The starting design was an antibody Fv directed at a PemK/MazF family toxin from a type II toxin-antitoxin system of Pseudonocardiales. All structures and effects described here were computed, not measured.

Target sequence: MIRRGEVWAYKPVIPRPGISTLRLIVSADALNAAEHLNHVLAVHILDQDLESELLAPRIGEHGWALVTTVERVVRSRLIEKVGEATSAEIAQVTNGLRVALALDPPPA

Starting design: VH: QVQLQQPGSELVRPGASVKLSCKASGYTFTKKYLHWVKQRPGQGLEWIGNIYPEDGVTNYNEKFKRKATLTVDTSSNTAYMELSSLTSEDSAVYFCTVKHVQYWGQGTSVTVSS VL: DVVMTQTPLSLPVSLGDQASISCRSSQSVLEILGEIFFHWYLQKPGQSPKLLIYKASNRASGVPDRFSGSGSGTDFTLKISRVEAEDLGVYFCSQLNKNRPTFGGGTKLEIK

The predicted pose of the binder on its target:
């Protein structure tokens, strides 16, 4: 089962050199578990530091999760789990998504 | 203001090792790759490797993988490069540089003399 | 590795001349969110490289407007509209794909 915070290798429809093939799962596990839906939500993990802790926090040795790349990803294109983000890294990505999508902050 | 402070020169003997320092200020040291670059007299620039100070993860140019060892001390915001088994080919100026190689230290001139 | 090829290797000029330096990469230089990870530097004897143009076209602080950079993909150009004595030195280009910089071989701008 695909879970929030996992790092997956992604198989693009048309492979393109230099384009990221790593995705960080950002959808809720309730959505991830709903396998009648053919997709989850993920952001791209880049192999380039953009020097923005808000918009592109580092995810271990995998790279930088650019939150403005959030997109629908078809489940069959996620071919291999290669790692997991830490709780602190997930919290940072969540904060970046909240800002980028203009969502209300969580209650204190 | 980003600043990278390096000692001006080091004189070392062949076969010895030297540990070069780069003290950083003016940015979040732990959250930026710090790169090391070699320049022999009258020559171009060669990338040696980098280090991410938060977790100490390093990447090396294969050419320098058995020559250079990169470390950091996050308590003092200082990066180090140790060069081992020195030969005359290692006589060069060594720079540290950060923020996508935009800011450069003044360089340390290493002279390996017999 | 991404190979950066600069031309010319030496560029003799008279003061006041226009100068143009080319840098070509063996692979497309990384561009993310409109930012091109390519820079130009000027190095004077005994000094470190000084940032001149960053992200292909932006002048670094204190760099006069007679300097301009352009290009994307694999082809990049630095232009100096009117060369002054303080502009003499060796110019280097760089790219930073995947946090792994490589550098051009340099172009020496010198007086005829």
């Amino acid at each position: 089962m695909i879970r929030r915070g996992e790092v997956w290798a992604y198989k693009p429809v048309i492979p393109r050199p230099g384009i990221s093939t790593l995705r960080l799962i950002v959808s809720a596990d309730a959505l991830n578990a709903a396998e009648h839906l053919n997709h989850v939500l993920a952001v791209h993990i880049l192999d380039q530091d953009l020097e923005s802790e808000l918009l592109a926090p580092r995810i271990g040795e995998h790279g930088w999760a650019l939150v403005t790349t959030v997109e629908r990803v078809v489940r069959s294109r996620l071919i291999e789990k290669v790692g997991e983000a830490t709780s602190a890294e997930i919290a940072q990505v969540t904060n970046g998504l909240r800002v980028a999508l203009a969502l209300d902050p969580p209650p204190a | 203001q980003v600043q990278l402070q390096q000692p001006g020169s080091e004189l070392v003997r062949p076969g010895a090792s030297v540990k070069l320092s780069c003290k950083a200020s003016g940015y979040t040291f732990t959250k930026k790759y710090l790169h090391w670059v070699k320049q022999r007299p009258g020559q171009g620039l060669e990338w040696i490797g980098n280090i991410y100070p938060e977790d100490g993860v390093t990447n090396y140019n294969e050419k320098f993988k058995r020559k250079a060892t990169l470390t950091v001390d996050t308590s003092s915001n200082t990066a180090y490069m140790e060069l081992s088994s020195l030969t005359s080919e290692d006589s060069a100026v060594y720079f540290c540089t950060v923020k996508h190689v935009q800011y450069w230290g003044q360089g340390t001139s290493v002279t390996v003399s017999s | 590795d991404v190979v950066m090829t600069q031309t010319p290797l030496s560029l003799p000029v008279s003061l006041g001349d226009q100068a143009s330096i080319s840098c070509r990469s063996s692979q497309s230089v990384l561009e993310i969110l409109g930012e091109i990870f390519f820079h130009w530097y000027l190095q004077k004897p005994g000094q470190s490289p000084k940032l001149l143009i960053y992200k292909a076209s932006n002048r670094a602080s204190g760099v006069p407007d007679r300097f301009s950079g352009s290009g994307s993909g694999t082809d990049f150009t630095l232009k100096i509209s009117r060369v002054e004595a303080e502009d003499l030195g060796v110019y280097f280009c760089s790219q930073l794909n995947k946090n792994r910089p490589t550098f051009g071989g340099g172009t020496k701008l010198e007086i005829k």

Binder residues carry H: for the heavy chain or L: for the light, and unprefixed residues belong to the target. Numbering is sequential along each chain.

The Fv sat on a largely acidic patch of loops. Its light chain surrounded Gln48 and Leu50, while L:Lys98 formed a salt bridge with Asp47 and L:Asn99 hydrogen-bonded to the target backbone. In the heavy chain, H:Tyr33 rested on Trp64, H:His100 engaged Asp49 and Glu51, and H:Tyr52 and H:Asp55 met Arg58.

The first variant combined H:p.Val57Ile, L:p.Leu33Gly and L:p.Phe37Leu, and its predicted hold on the target was looser. H:Val57 had lain against Glu61, L:Leu33 had grazed Leu50 and Leu66, and L:Phe37 had covered Gln48 and Leu50. The variant could not be placed reliably. Shrinking two light-chain side chains may have uncovered the target's leucines.

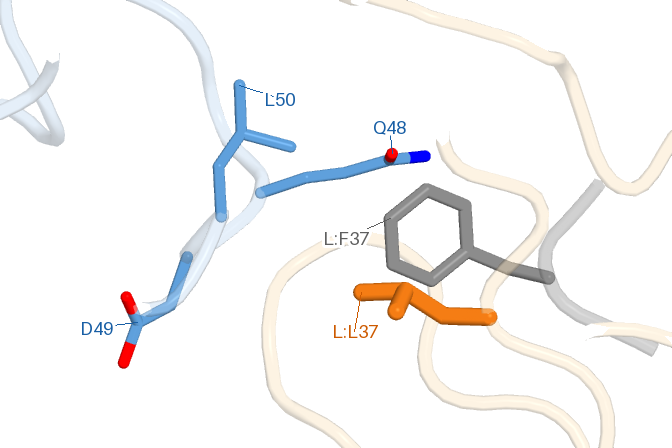
L:p.Phe37Leu beside Gln48, Asp49 and Leu50, with the old side chain gray, the new one orange and target residues blue, as in all close-ups. Throughout, dashed lines are the polar contacts of just the one model drawn; only those that persist from model to model count as bonds in the text.

Benchmarked against the starting design, H:p.Val57Asn alone ranked lower for predicted binding. A polar amide replaced the CDR-H2 valine touching Glu61, and no dependable pose emerged. In these surroundings, the small nonpolar contact may have been useful.

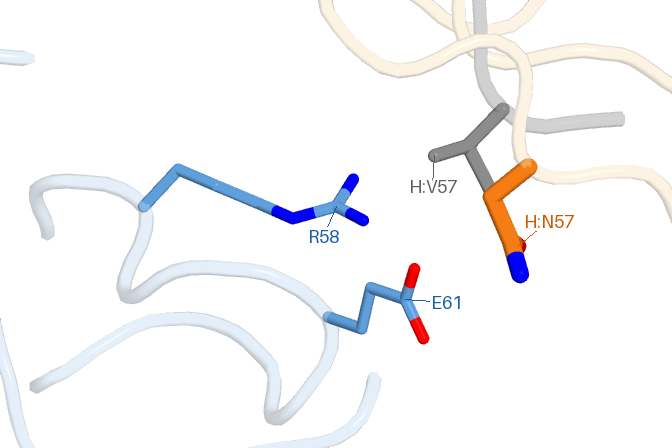
H:p.Val57Asn near Arg58 and Glu61.

Carrying L:p.Phe37Ile, L:p.Asn97Phe and L:p.Lys98Ser, the Fv was predicted to be a weaker binder. L:Asn97 had only brushed Gln48, but the other mutations removed the ring over Leu50 and the charge paired with Asp47. Either loss could have mattered, though the binding mode was too uncertain to tell.

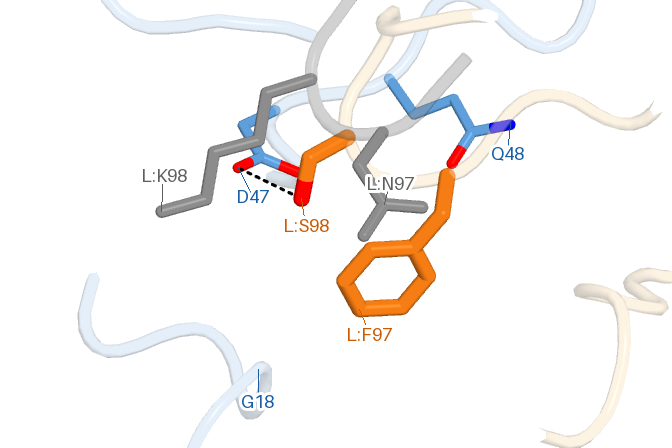
L:p.Lys98Ser and L:p.Asn97Phe with Gly18, Asp47 and Gln48.

The binder was next altered by H:p.Tyr33Arg, L:p.Leu33Phe and L:p.Asn97Gln, and its modelled grip loosened. The light-chain positions had made only marginal contacts, whereas H:Tyr33 had leaned on Trp64. A flexible, charged arginine may have been a poor substitute for that ring, but no trustworthy structure was obtained.

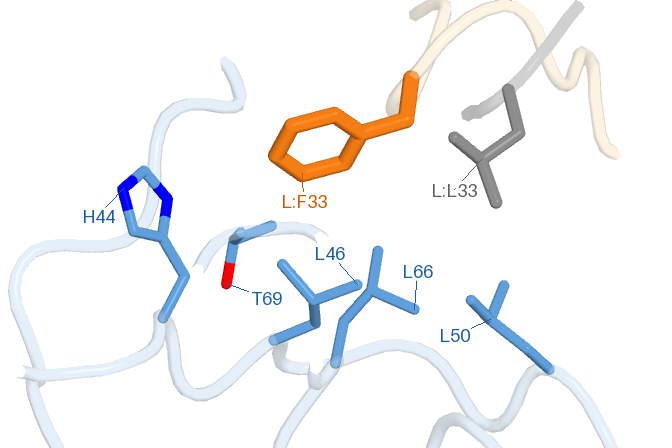
L:p.Leu33Phe among His44, Leu46, Leu50, Leu66 and Thr69.

Predicted binding strength with H:p.Tyr52His, H:p.Val57Asn and L:p.Leu30Tyr was far higher than for the starting design. H:His52 kept the tyrosine's contact with Arg58 and added a hydrogen bond, which an unprotonated imidazole nitrogen can accept. L:Tyr30 lay against Gln48 as leucine had, and H:Asn57 only skimmed Arg58 and Glu61. Elsewhere, Glu51 gained a salt bridge from H:Lys32 and a hydrogen bond from H:His100, while L:Ile32 and L:Asn99 lost packing against Gln48.

Since H:Asn57 had been unfavorable alone, its partners presumably outweighed it or changed its setting. All three mutations were carried forward in the best design so far.

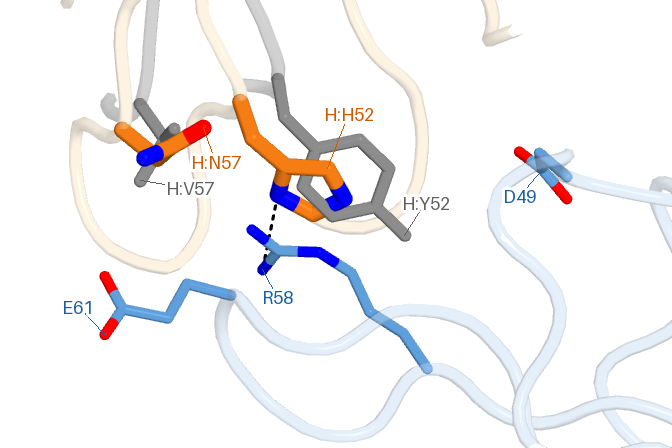
H:p.Val57Asn and H:p.Tyr52His with Asp49, Arg58 and Glu61.

H:p.His52Glu brought a large loss of predicted affinity. It removed the ring that both touched and hydrogen-bonded to Arg58, leaving no credible pose. Glutamate can pair with arginine, but here it may have crowded negative charge beside H:Glu54 and H:Asp55.

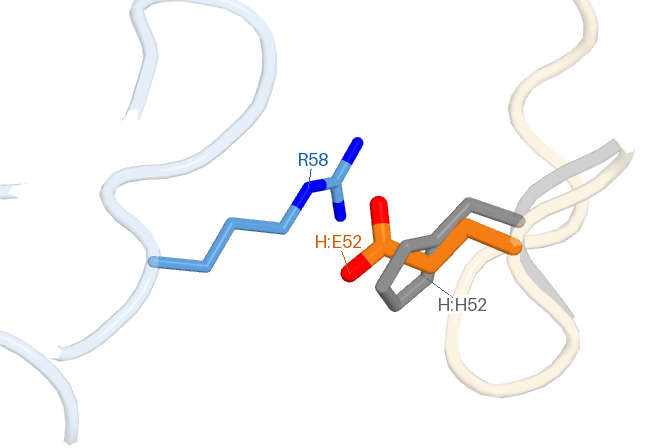
H:p.His52Glu beside Arg58, with the variant laid onto the earlier design's pose.

With H:p.Asp55Glu and L:p.Phe37Ile, the computed hold was much looser, and the Fv's position became uncertain. The first mutation lengthened the acid bridging to Arg58, and the second removed an aromatic light-chain contact. Preserving charge and hydrophobicity was apparently not enough, perhaps because reach or shape also mattered.

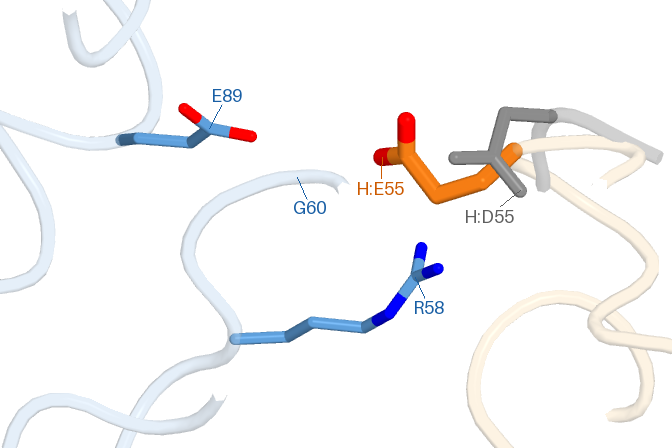
H:p.Asp55Glu with Arg58, Gly60 and Glu89, the variant laid onto the earlier design's pose.

The variant with H:p.Lys99Tyr and H:p.Gln102Glu ranked above the best design so far for predicted binding. In CDR-H3, H:Tyr99 merely grazed Glu51, as lysine had, and position 102 made no lasting target contact before or after. The gains lay elsewhere: H:Glu54 bridged to Arg58, H:His100 settled against Asp49, and L:Asn99 hydrogen-bonded to the Asp47 backbone. This suggested an indirect adjustment of the loops. Both mutations were kept.

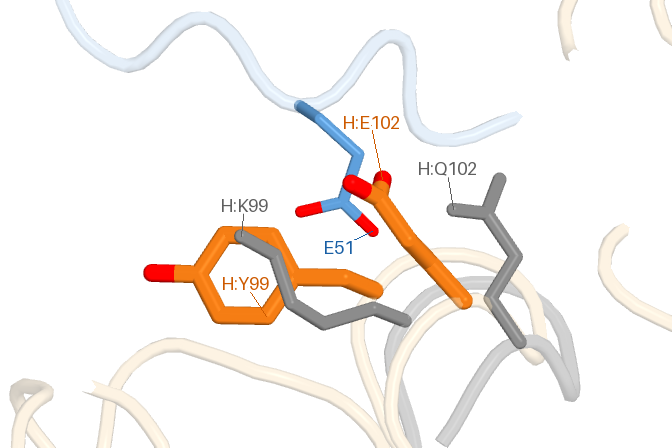
H:p.Lys99Tyr and H:p.Gln102Glu with Glu51.

Carrying L:p.Tyr30Ser, L:p.Leu96Thr and L:p.Asn99Tyr, the Fv was expected to bind far more weakly. All three positions had engaged Gln48, and L:Asn99 had also touched Trp64 and bonded to the backbone of Asp47 and Asp49. A bulky tyrosine would be unlikely to reproduce that compact amide's network, although no reliable complex was available to show this.

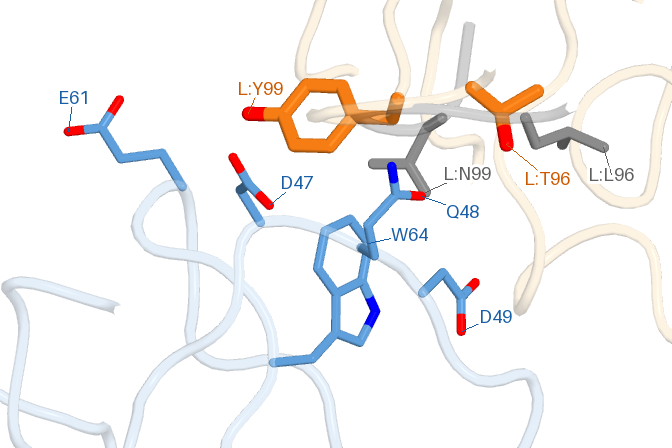
L:p.Asn99Tyr and L:p.Leu96Thr with Asp47, Gln48, Asp49, Glu61 and Trp64.

Introducing H:p.Asp55Gln and L:p.Leu96Phe greatly loosened the modelled grip. H:Gln55 still touched Arg58, but a neutral hydrogen bond replaced the salt bridge. L:Phe96 pressed against Gln48 in place of leucine's backbone hydrogen bond. H:His52 lost Arg58, H:Tyr33 shifted from Trp64 to Asp49, and H:Glu54 approached the like-charged Glu53. A new bond from H:Lys32 to the Glu51 backbone apparently could not offset this rearrangement.

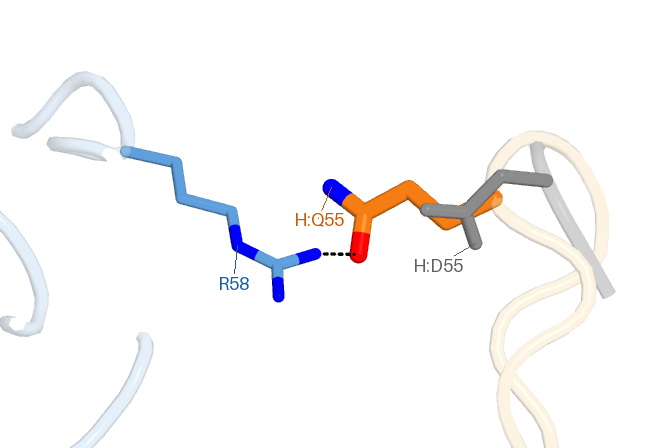
H:p.Asp55Gln beside Arg58, with the old binder laid onto the new pose.

Computed binding strength with H:p.Asp55Tyr, H:p.Tyr99His and L:p.Tyr30Trp was far below that of the best design so far. These mutations removed an acid paired with Arg58, shrank the ring near Glu51 and enlarged the one on Gln48. The pose was unresolved, so the lost salt bridge was only one plausible cause.

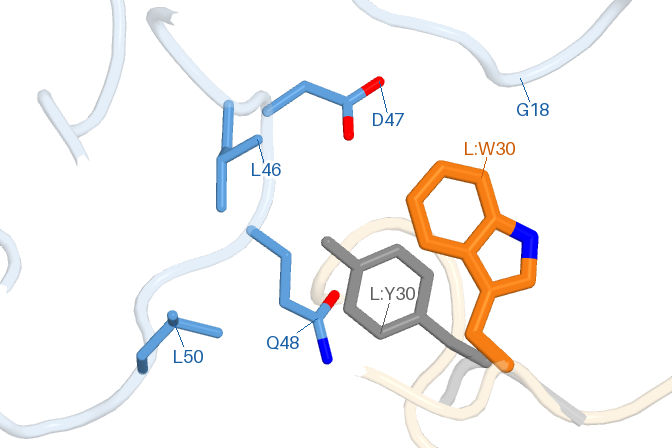
L:p.Tyr30Trp with Gly18, Leu46, Asp47, Gln48 and Leu50, the variant laid onto the earlier design's pose.

Together, H:p.Lys31Ser, H:p.Tyr33Leu and L:p.Tyr30Ala lowered predicted affinity. H:Ser31 offered Glu53 a hydrogen bond instead of a salt bridge, H:Leu33 still met Trp64, and L:Ala30 scarcely reached Gln48. L:Ile32 moved against Gln48 and L:Lys98 bridged to Asp47, but H:His100 lost packing on Asp49 and L:Asn99 its backbone bond to Gln48. The smaller side chains probably filled the interface less well.

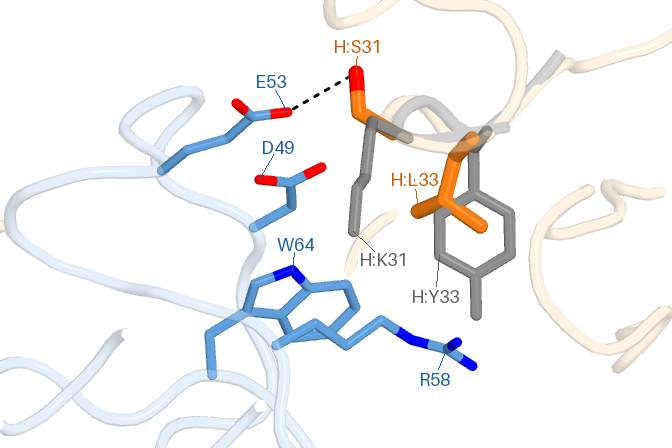
H:p.Tyr33Leu and H:p.Lys31Ser with Asp49, Glu53, Arg58 and Trp64.

H:p.Tyr99Arg alone gave a looser predicted hold. Despite its complementary charge, arginine only brushed Glu51, like tyrosine. The three contacts that had arrived with H:Tyr99 and H:Glu102 all disappeared, including the bridge from H:Glu54 to Arg58. Tyrosine therefore seemed to support neighboring contacts in a way that neither basic residue did.

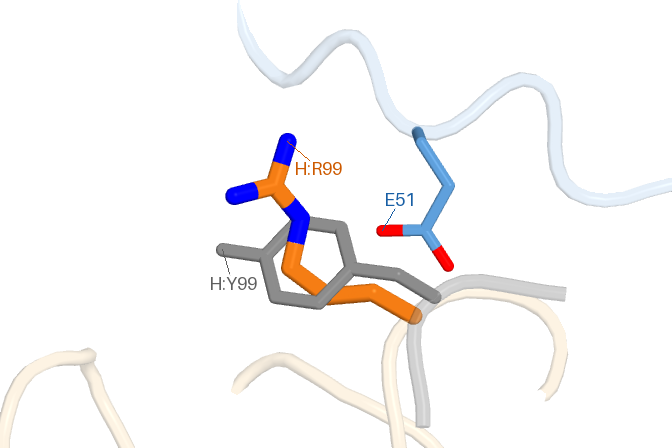
H:p.Tyr99Arg near Glu51.

The variant with H:p.Tyr33Trp, H:p.Tyr99Glu and L:p.Leu96Phe ranked far lower for predicted binding. It enlarged residues that had contacted Trp64 and Gln48 and put an acid near Glu51. Crowding or repulsion could have contributed, but the Fv found no well-defined position.

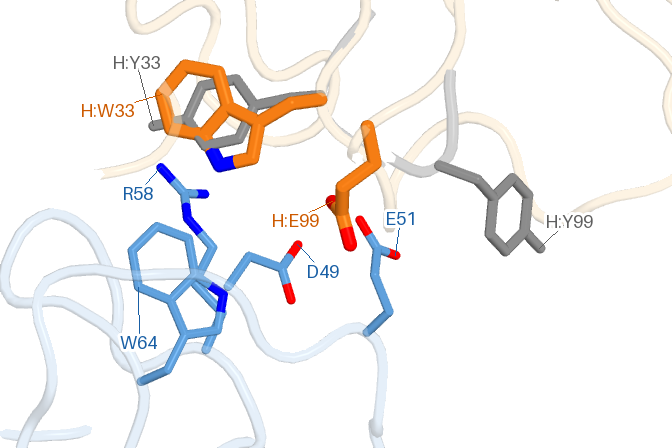
H:p.Tyr33Trp and H:p.Tyr99Glu with Asp49, Glu51, Arg58 and Trp64, the variant laid onto the earlier design's pose.

Carrying L:p.Leu96Val, the Fv was predicted to bind more strongly than the best design so far. Valine preserved the backbone hydrogen bond to Gln48. L:Tyr30 gained contact with Leu50, while H:His100 lost packing against Asp49. The shorter side chain may have let the light-chain loops settle more closely, and it was retained.

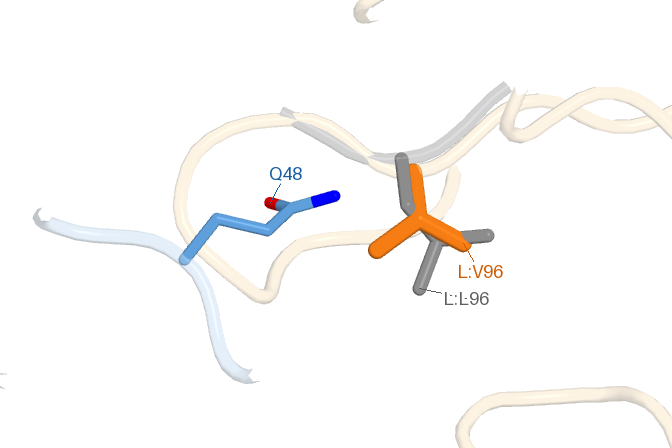
L:p.Leu96Val beside Gln48.

This variant was the best overall, with a confidently modelled interface and far stronger predicted binding than the starting design. It carried H:p.Tyr52His, H:p.Val57Asn, H:p.Lys99Tyr, H:p.Gln102Glu, L:p.Leu30Tyr and L:p.Leu96Val.

Final design: VH: QVQLQQPGSELVRPGASVKLSCKASGYTFTKKYLHWVKQRPGQGLEWIGNIHPEDGNTNYNEKFKRKATLTVDTSSNTAYMELSSLTSEDSAVYFCTVYHVEYWGQGTSVTVSS VL: DVVMTQTPLSLPVSLGDQASISCRSSQSVYEILGEIFFHWYLQKPGQSPKLLIYKASNRASGVPDRFSGSGSGTDFTLKISRVEAEDLGVYFCSQVNKNRPTFGGGTKLEIK

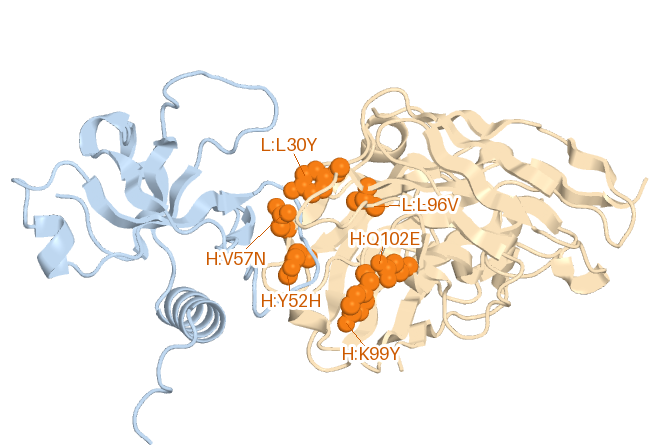
The final complex, with the target pale blue, the binder pale orange and side chains that differ from the start as orange spheres.

The predictions favored a binder that surrounded Arg58 with H:His52 and the acids H:Glu54 and H:Asp55, while meeting Glu51 with H:Lys32 and H:His100, supported by an aromatic H:Tyr99. The stretch from Asp47 to Asp49 was held by hydrogen bonds from L:Asn99 and the backbones of L:Lys98 and a compact L:Val96. Nonpolar cover came from H:Tyr33 on Trp64 and from L:Tyr30, L:Ile32, L:Leu33 and L:Phe37 over the target's leucines.

The clearest substitutions to avoid were glutamate at H:52 and arginine at H:99, where an apparently complementary charge lowered predicted binding. Replacing H:Asp55, H:Tyr33 or L:Phe37, or enlarging L:96, was also disfavored, although only ever tested alongside other mutations.